Engineer: The target is the ferrous iron transporter FeoA-like domain-containing protein: MRLDEVPVGSTVRVRKLCGGPILKFMEMGVLPGTEVRVLKKAPLGDPIEVELRGYRLSLRKEEAECLEVVPCGSP

The starting nanobody, numbered sequentially along its chain, is: QLQLVESGGGLVQAGGSMRLSCAASGFISDYLMGWHRQAPGKQRELVAKILQELTYYDDSVKGRFTISRDNTKNTVYLQMNSLKVEDTAVYYCAASLPPIPGSEPYWGQGTQVTVSS

Predicted complex (target, then binder):
């Protein structure tokens, strides 16, 4: 599952970075193991606002597509 | 306050190798660590960064330089192979805490690397 596919309100954990703006991700602390909560999506699913590491980050859909994620535990 | 001290610079012939070290005064495991360089009359430029297992390299050094870290020694390394005259610069170690956008990184004093033809 990629981050752009995560429903609003869900929390996931980054499994790996599958490309994209690696330097941006490093500088924003978007790493394997980071918990990410999807706060909202603009019309057409772009951009996507998320919360991680105590702050909010806006991602383009194509950036979010570069993040492989897993659910944070079972529902 | 984190203090950084670079070492390992010097004079080397083109095609040679050199390893730079950056010793930190504290734990670096949560820091985004990096190497930058500045040639005379030029702007300081990014060379490489490392955070956890993720690395980033400037295109001019890919395949020749390797950044690594030893968190138990609070030390970051830059292994430089196949050195070219254009690699001549003062090399600076940098550390920052993501996600603190806009914060100033900690900088070392720099170590001179001179590549002779």
């Amino acid at each position: 599952m990629r981050l752009d596919e995560v429903p609003v309100g869900s929390t996931v954990r980054v499994r790996k970075l599958c490309g994209g703006p690696i330097l941006k991700f490093m500088e924003m602390g978007v790493l394997p193991g980071t918990e990410v909560r999807v706060l909202k999506k603009a019309p057409l699913g772009d951009p996507i606002e998320v919360e991680l590491r105590g702050y909010r980050l806006s991602l383009r859909k194509e950036e979010a597509e570069c993040l492989e994620v897993v659910p944070c535990g079972s529902p | 306050q984190l203090q950084l001290v670079e070492s390992g610079g010097g004079l080397v012939q083109a095609g040679g190798s050199m390893r730079l070290s950056c010793a930190a005064s504290g734990f670096i495991s949560d820091y985004l660590m990096g190497w930058h360089r500045q040639a005379p009359g030029k702007q300081r430029e990014l060379v490489a960064k490392i955070l956890q297992e993720l690395t980033y390299y400037d295109d001019s050094v890919k395949g020749r330089f390797t950044i690594s870290r030893d968190n138990t020694k609070n030390t970051v390394y830059l292994q430089m192979n196949s050195l070219k005259v254009e690699d001549t610069a003062v090399y600076y170690c940098a550390a920052s805490l993501p996600p603190i956008p806009g914060s100033e990184p900690y900088w070392g004093q720099g170590t001179q690397v001179t590549v002779s033809s």

Analyst: Nothing here comes from an assay; the structures and all effects on binding are a model's predictions.

Engineer: What does L32Y+K49N do to the binder? Its L32, in CDR1, rests against target M26 and E27, while K49, in CDR2, touches target L23 and forms a salt bridge with E27.

Analyst: The variant is far less likely to bind, by the model, than the starting design, our first reference. Its placement is too uncertain to give contacts. Asparagine cannot supply lysine's positive charge, and tyrosine may be too bulky.

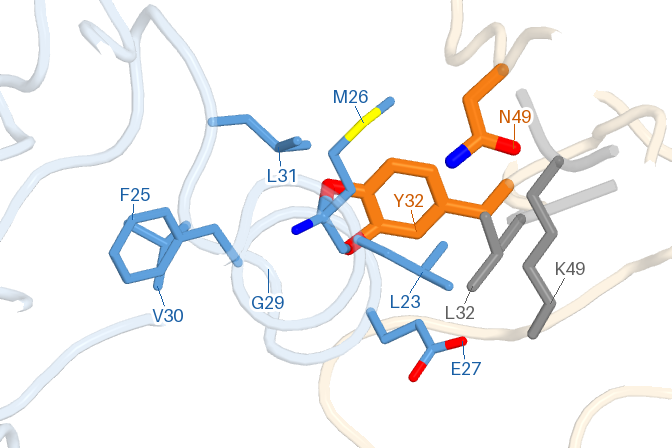
Binder edits L32Y+K49N, with old side chains in gray, new ones in orange and target residues, including L23, M26 and E27, in blue. In every panel, a dashed line is a polar contact in that particular model; the text follows the consensus of the predictions, so the two can differ.

Engineer: What about L32I+Y56H? Besides L32, this replaces a CDR2 tyrosine that lies against target L23.

Analyst: It is computed to be unfavorable, with no reliable docking geometry. Isoleucine branches closer to the backbone than leucine, and histidine is smaller than tyrosine, so either could loosen the fit.

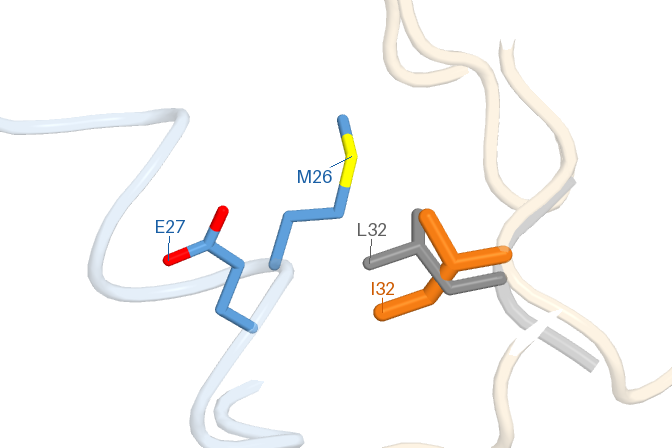
Binder edit L32I beside target M26 and E27.

Engineer: And Y56S+P98R? Binder Y56 covers target L23, and P98, in CDR3, only grazes target M26 through G29 and R53.

Analyst: By the model, binding is much less likely, and the arrangement of the complex is unclear. Serine probably leaves target L23 uncovered, while losing proline may let the loop change shape.

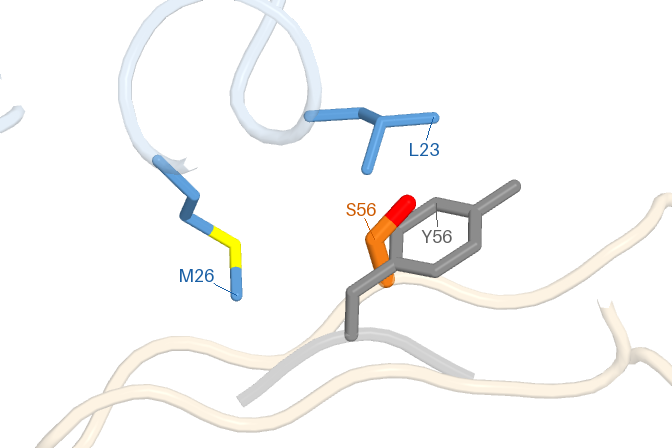
Binder edit Y56S near target L23 and M26.

Engineer: How does L32E+L54D fare? Binder L32 meets target M26 and E27, and L54, in CDR2, sits among target L17, M26, L31 and P32.

Analyst: The pair is computed to be strongly unfavorable and yields no trustworthy pose. Aspartate would be costly to bury in that hydrophobic patch, and glutamate could repel target E27.

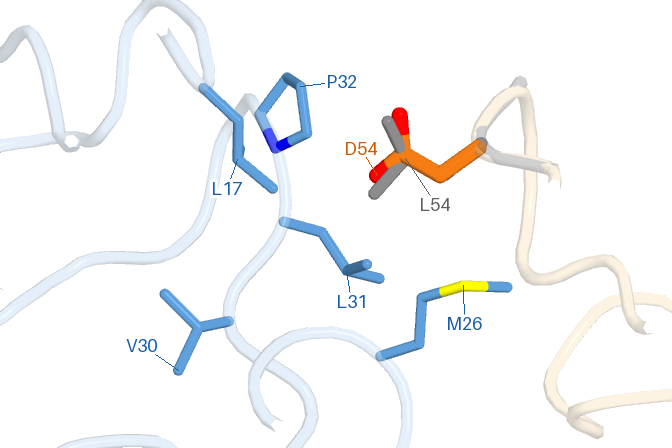
Binder edit L54D among target L17, M26, L31 and P32, with the variant laid onto the earlier design's pose.

Engineer: Next is Q52I+Y56V, where the old CDR2 residues touch target L31 and L23, respectively.

Analyst: This variant is less likely to bind, by the model, and its contacts cannot be assigned with confidence. Valine may be too short to replace the ring against target L23, though the edits cannot be judged separately.

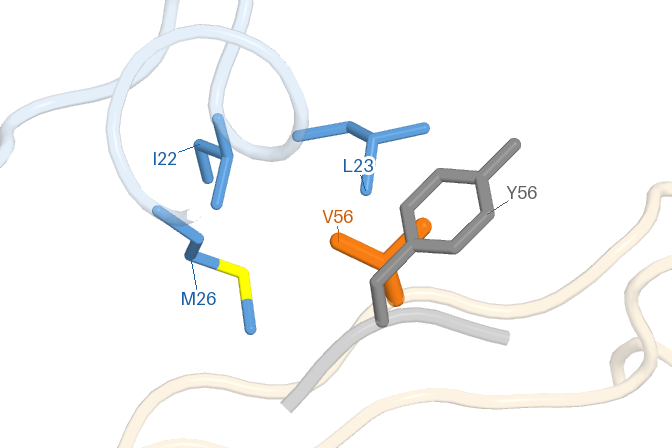
Binder edit Y56V near target I22, L23 and M26.

Engineer: What happens with T55V+G102R? Binder T55, in CDR2, brushes target I22 and M26, and G102, in CDR3, has no lasting contact.

Analyst: It is computed to be favorable and becomes the reference. V55 still only brushes the same residues, and R102 finds no steady partner. Nearby, binder I100 gains packing and a backbone-to-backbone hydrogen bond with target E27, while binder P99 leaves target R53. CDR3 may settle differently, but the edited residues' own contacts do not explain the gain.

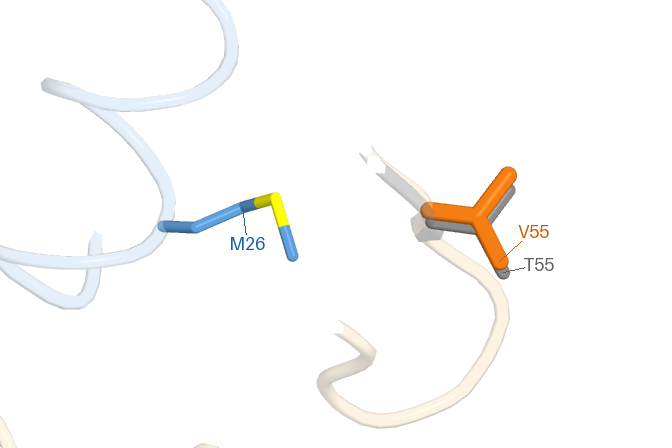
Binder edit T55V beside target M26.

Engineer: From there, what about L32R+P98A? Binder L32 still lies on target M26 and E27, with P98 skimming that stretch and R53.

Analyst: Binding becomes far less likely, by the model. R32 hydrogen-bonds to the backbone of target M26 and E27 and forms a salt bridge with E27. However, A98 only grazes target G29, binder P99 loses target M28 and Y55, and binder I100 loses its backbone bond. The new polar contacts apparently cannot pay for a disturbed CDR3.

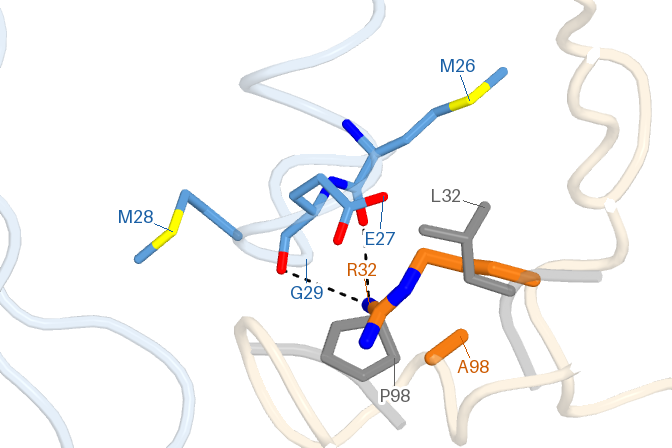
Binder edits L32R+P98A along target M26, E27, M28 and G29.

Engineer: And Q52M+I100P? Binder Q52 rests on target L31, and I100 holds target E27 through packing and its backbone bond.

Analyst: This one is more likely to bind, by the model, so both edits enter the reference. M52 keeps target L31, plausibly a better match for a nonpolar side chain. P100 trades target E27 for R53 and Y55, and the backbone of binder P99 hydrogen-bonds to R53. Either edit could account for the improvement.

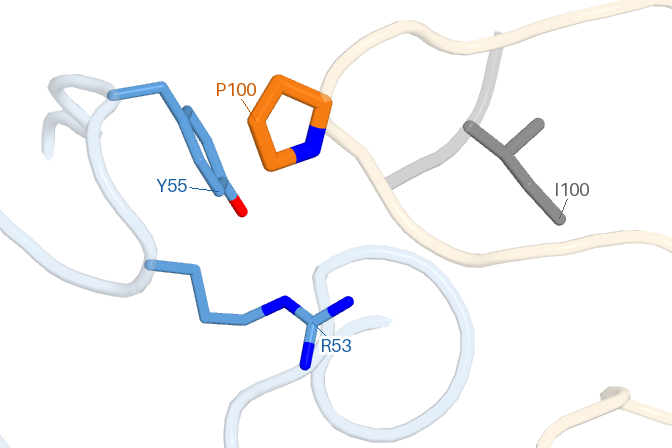
Binder edit I100P near target R53 and Y55, with the old binder laid onto the new pose.

Engineer: What does L51W+M52Y do? Both CDR2 residues touch target L31, and L51 also reaches M26.

Analyst: It is computed to be unfavorable. Both rings keep those partners, W51 adds target G29, and binder E53 meets target P32. The contacts do not explain the decline, though the larger rings may fit awkwardly.

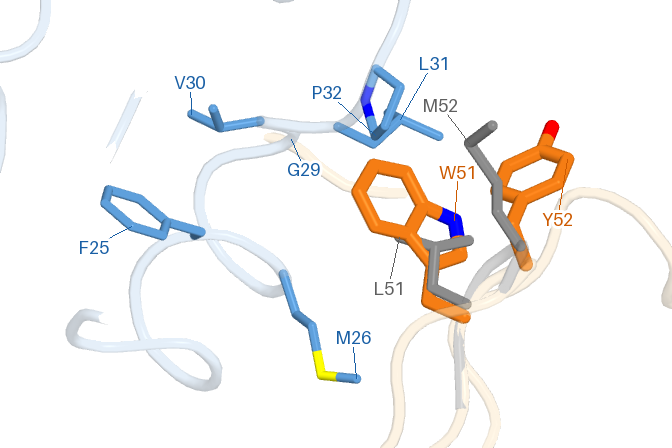
Binder edits L51W+M52Y near target M26, G29, L31 and P32.

Engineer: How about V55W+P98K? Binder V55 lies at the fringe of target I22 and M26, and P98 now sits against target G29.

Analyst: The model makes this variant much less likely to bind. W55 remains peripheral, K98 has no stable contact, and binder P100 loses target R53, although P99 picks up target E27 and G29. Removing the proline may rearrange the loop, but tryptophan could also contribute.

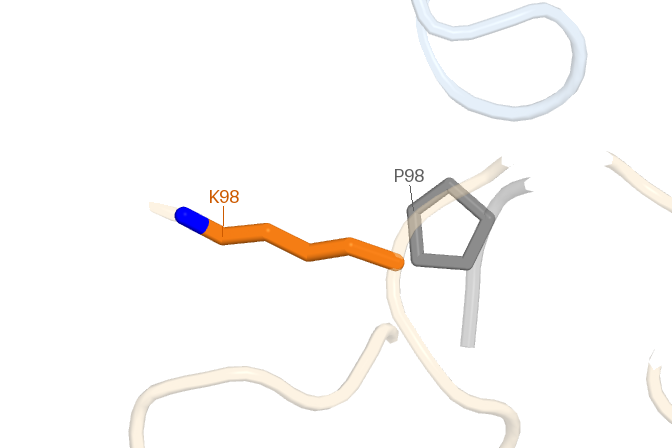
Binder edit P98K, with the old binder laid onto the new pose and no target residue close enough to draw.

Engineer: And L51I+Y56P? Binder L51 contacts target M26 and L31, and Y56 contacts L23.

Analyst: That combination is computed to be strongly unfavorable. I51 keeps its partners, and P56 touches target L23 and M26, so the contacts offer little explanation. Proline lacks both the aromatic ring and a backbone NH, and might distort the strand at the end of CDR2.

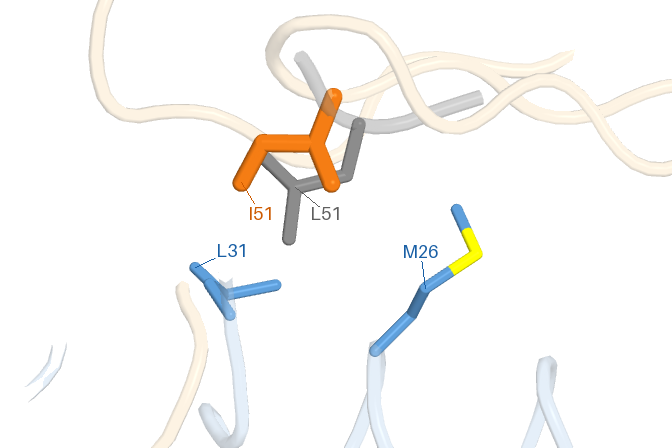
Binder edit L51I beside target M26 and L31.

Engineer: What of L32M+P100N? Binder L32 lies against target M26 and E27, and P100 against R53 and Y55.

Analyst: It is less likely to bind, by the model. M32 retains leucine's partners, but N100 makes no consistent contact. Binder P98 also leaves target G29, and P99 loses its bond to target R53, suggesting a less well seated CDR3.

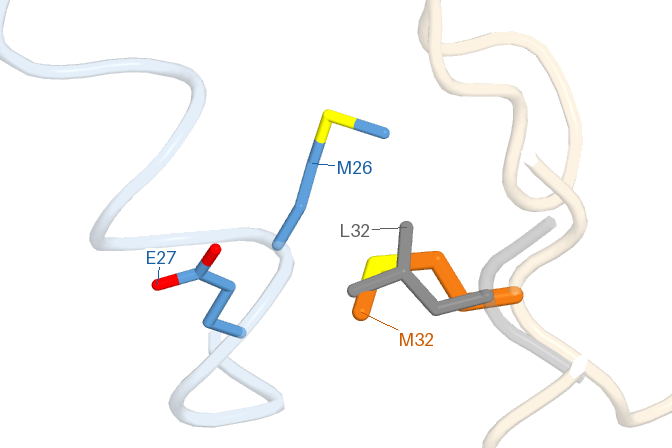
Binder edit L32M beside target M26 and E27.

Engineer: Then L32N+Y56K, replacing the leucine on target M26 and E27 and the tyrosine on target L23?

Analyst: The computed effect is unfavorable. N32 touches target M26 and hydrogen-bonds to its backbone but leaves E27, while K56 still reaches L23. Binder P99 and P100 lose target R53, with P100 gaining M28. Polar side chains may be poor substitutes on these largely nonpolar surfaces.

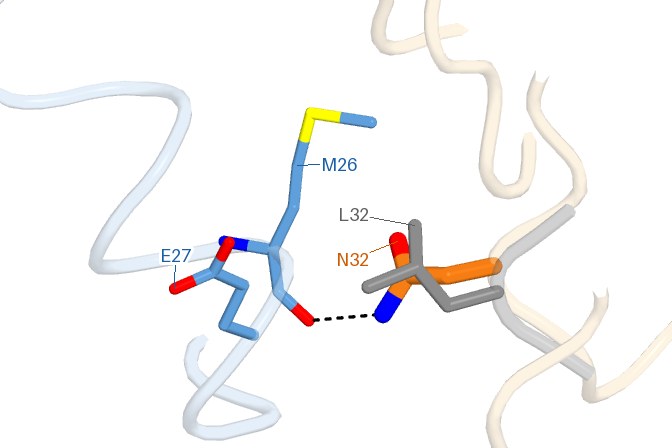
Binder edit L32N beside target M26 and E27.

Engineer: What does P100N+P101F give? Binder P100 rests on target R53 and Y55, while P101 has no steady partner in this reference.

Analyst: It is computed to be favorable and takes over as the reference. N100 lies against target E27 and restores the backbone-to-backbone bond, for which proline has no NH to donate. F101 covers target M28 and Y55, and binder R102 now hydrogen-bonds to the backbone of target R53 and G54. These gains appear to outweigh binder L51 losing target M26 and P99 losing its R53 bond. Since P100N also appears in an unfavorable pair, its value may depend on the accompanying edit.

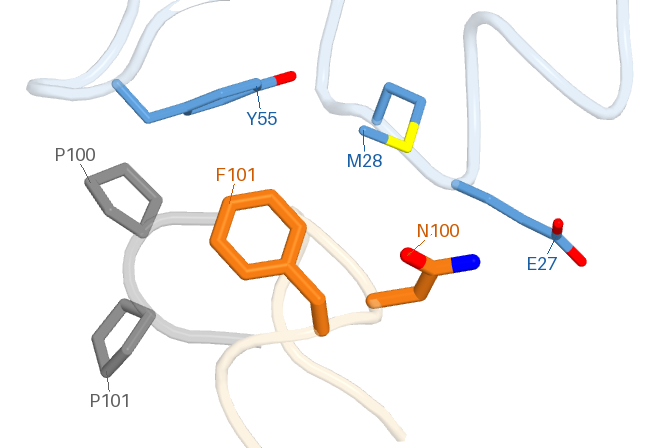
Binder edits P100N+P101F near target E27, M28 and Y55, with the old binder laid onto the new pose.

Engineer: And P98N+R102N? Binder P98 touches target G29, and R102 makes those bonds to target R53 and G54.

Analyst: By the model, the variant is far less likely to bind. Neither asparagine holds a contact, and binder M52, L54 and P99 lose target P32, L17 and M28, respectively, despite some new CDR3 packing. Asparagine probably supplies neither proline's rigidity nor arginine's reach.

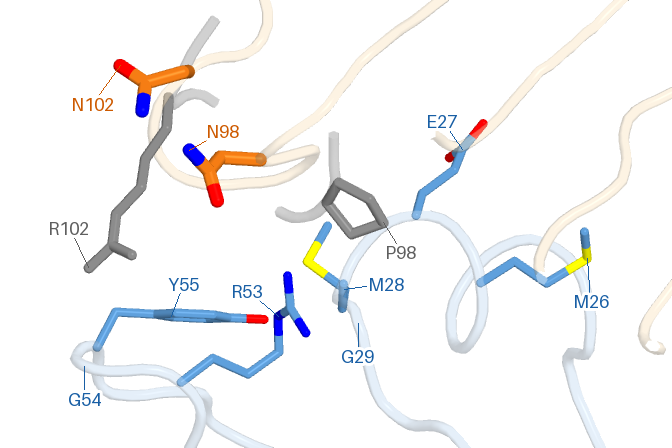
Binder edits P98N+R102N near target G29, R53 and G54.

Engineer: How does N100F+R102L compare? Binder N100 bonds to the backbone of target E27, and R102 to that of R53 and G54.

Analyst: It is computed to be highly unfavorable. F100 preserves the backbone bond and leans on target M28, while L102 has no persistent contact. Leucine's side chain cannot donate hydrogen bonds, a plausible cause, although this variant does not isolate it.

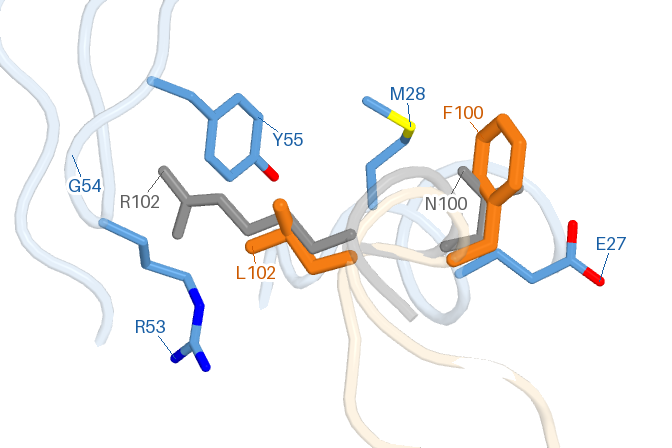
Binder edits N100F+R102L near target E27, M28, R53 and G54.

Engineer: What about N100I+F101P? Binder N100 sits on target E27, and F101 on M28 and Y55.

Analyst: Binding is less likely, by the model. I100 keeps both interactions with target E27, but P101 scarcely reaches M28. Binder P98 loses target G29, and R102 loses its hydrogen bonds. This suggests that the phenyl ring helps position the surrounding loop.

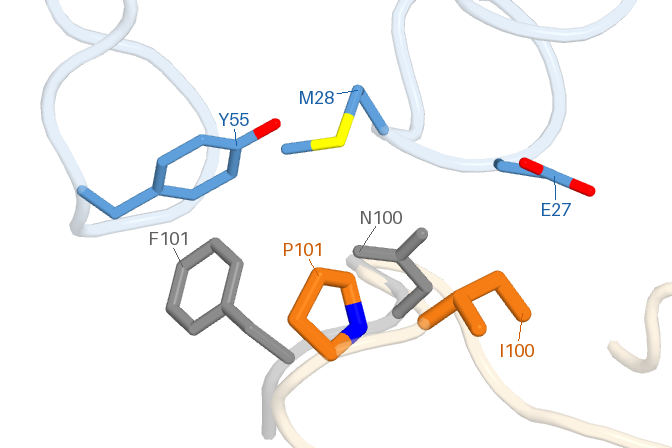
Binder edits N100I+F101P near target E27, M28 and Y55.

Engineer: And V55F+N100Y? Binder V55 only skims target I22 and M26, and N100 has its packing and backbone bond with E27.

Analyst: The variant is about as likely to bind, by the model, so the reference stays. F55 remains at the margin. Y100 keeps the backbone bond and touches target M28, which binder F101 gives up, so one contact may simply replace another.

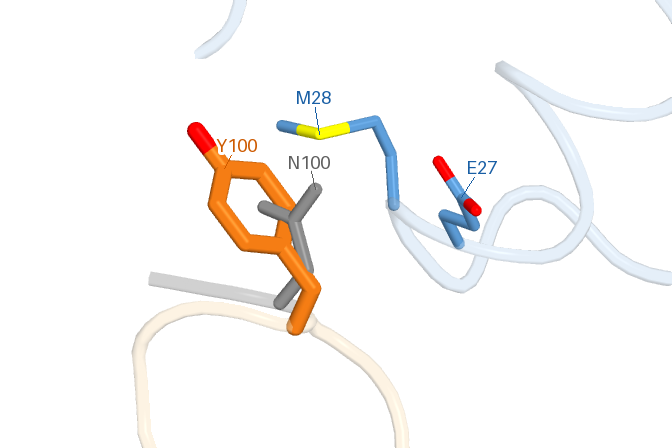
Binder edit N100Y beside target E27 and M28.

Engineer: What happens with P98D+N100Y, where the old residues meet target G29 and E27, respectively?

Analyst: The pair is computed to be strongly unfavorable. D98 forms a salt bridge with target R53, and Y100 lies on M28 and Y55 without the E27 backbone bond. Binder L32, M52 and P99 lose target M26, L31 and M28, respectively. Because N100Y is tolerated alongside V55F, suspicion falls on P98D, which may pull the loop out of place.

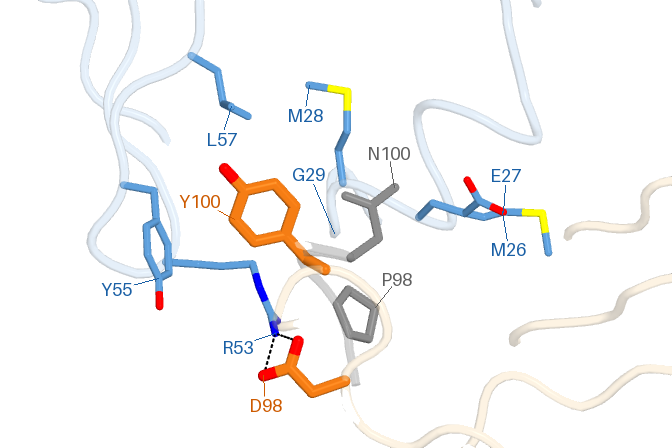
Binder edits P98D+N100Y near target E27, M28, G29, R53 and Y55.

Engineer: Which design is best overall?

Analyst: The last reference, which carries Q52M+T55V+I100N+P101F+G102R. By the model, it is far more likely to bind than the start, and its interface is predicted with confidence. Its sequence is: QLQLVESGGGLVQAGGSMRLSCAASGFISDYLMGWHRQAPGKQRELVAKILMELVYYDDSVKGRFTISRDNTKNTVYLQMNSLKVEDTAVYYCAASLPPNFRSEPYWGQGTQVTVSS

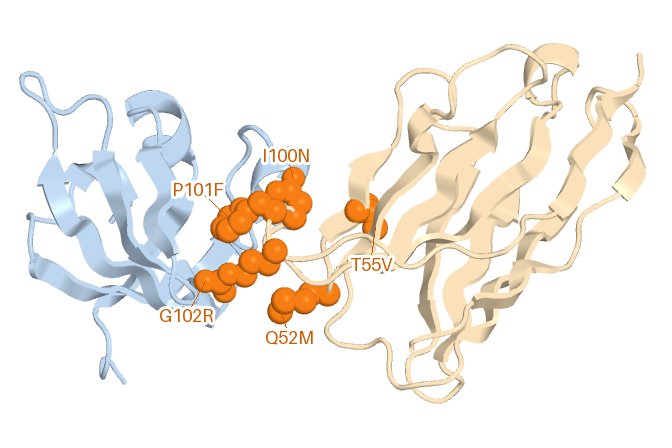
The whole final complex, with the target in pale blue, the binder in pale orange and side chains that differ from the start as orange spheres.

Engineer: So what does this target want from a binder?

Analyst: The predictions favor nonpolar cover for target L17, L23, M26, L31 and P32, supplied by binder L32, framework L46, L51, M52, L54 and Y56, with K49 pairing with target E27. In CDR3 they favor prolines at 98 and 99, a residue at 100 whose backbone bonds to target E27, an aromatic ring at 101 over target M28 and Y55, and arginine at 102 to reach the backbone of target R53 and G54. Binder positions 55 and 100 appear to allow some variety.

Because the edits come in pairs, these preferences are inferences. The predictions argue against replacing binder L32, Y56, P98 or R102, removing the charge at 49, enlarging 51 and 52 together, or putting an acid at 54. They also disfavor gaining a salt bridge at the expense of the surrounding packing.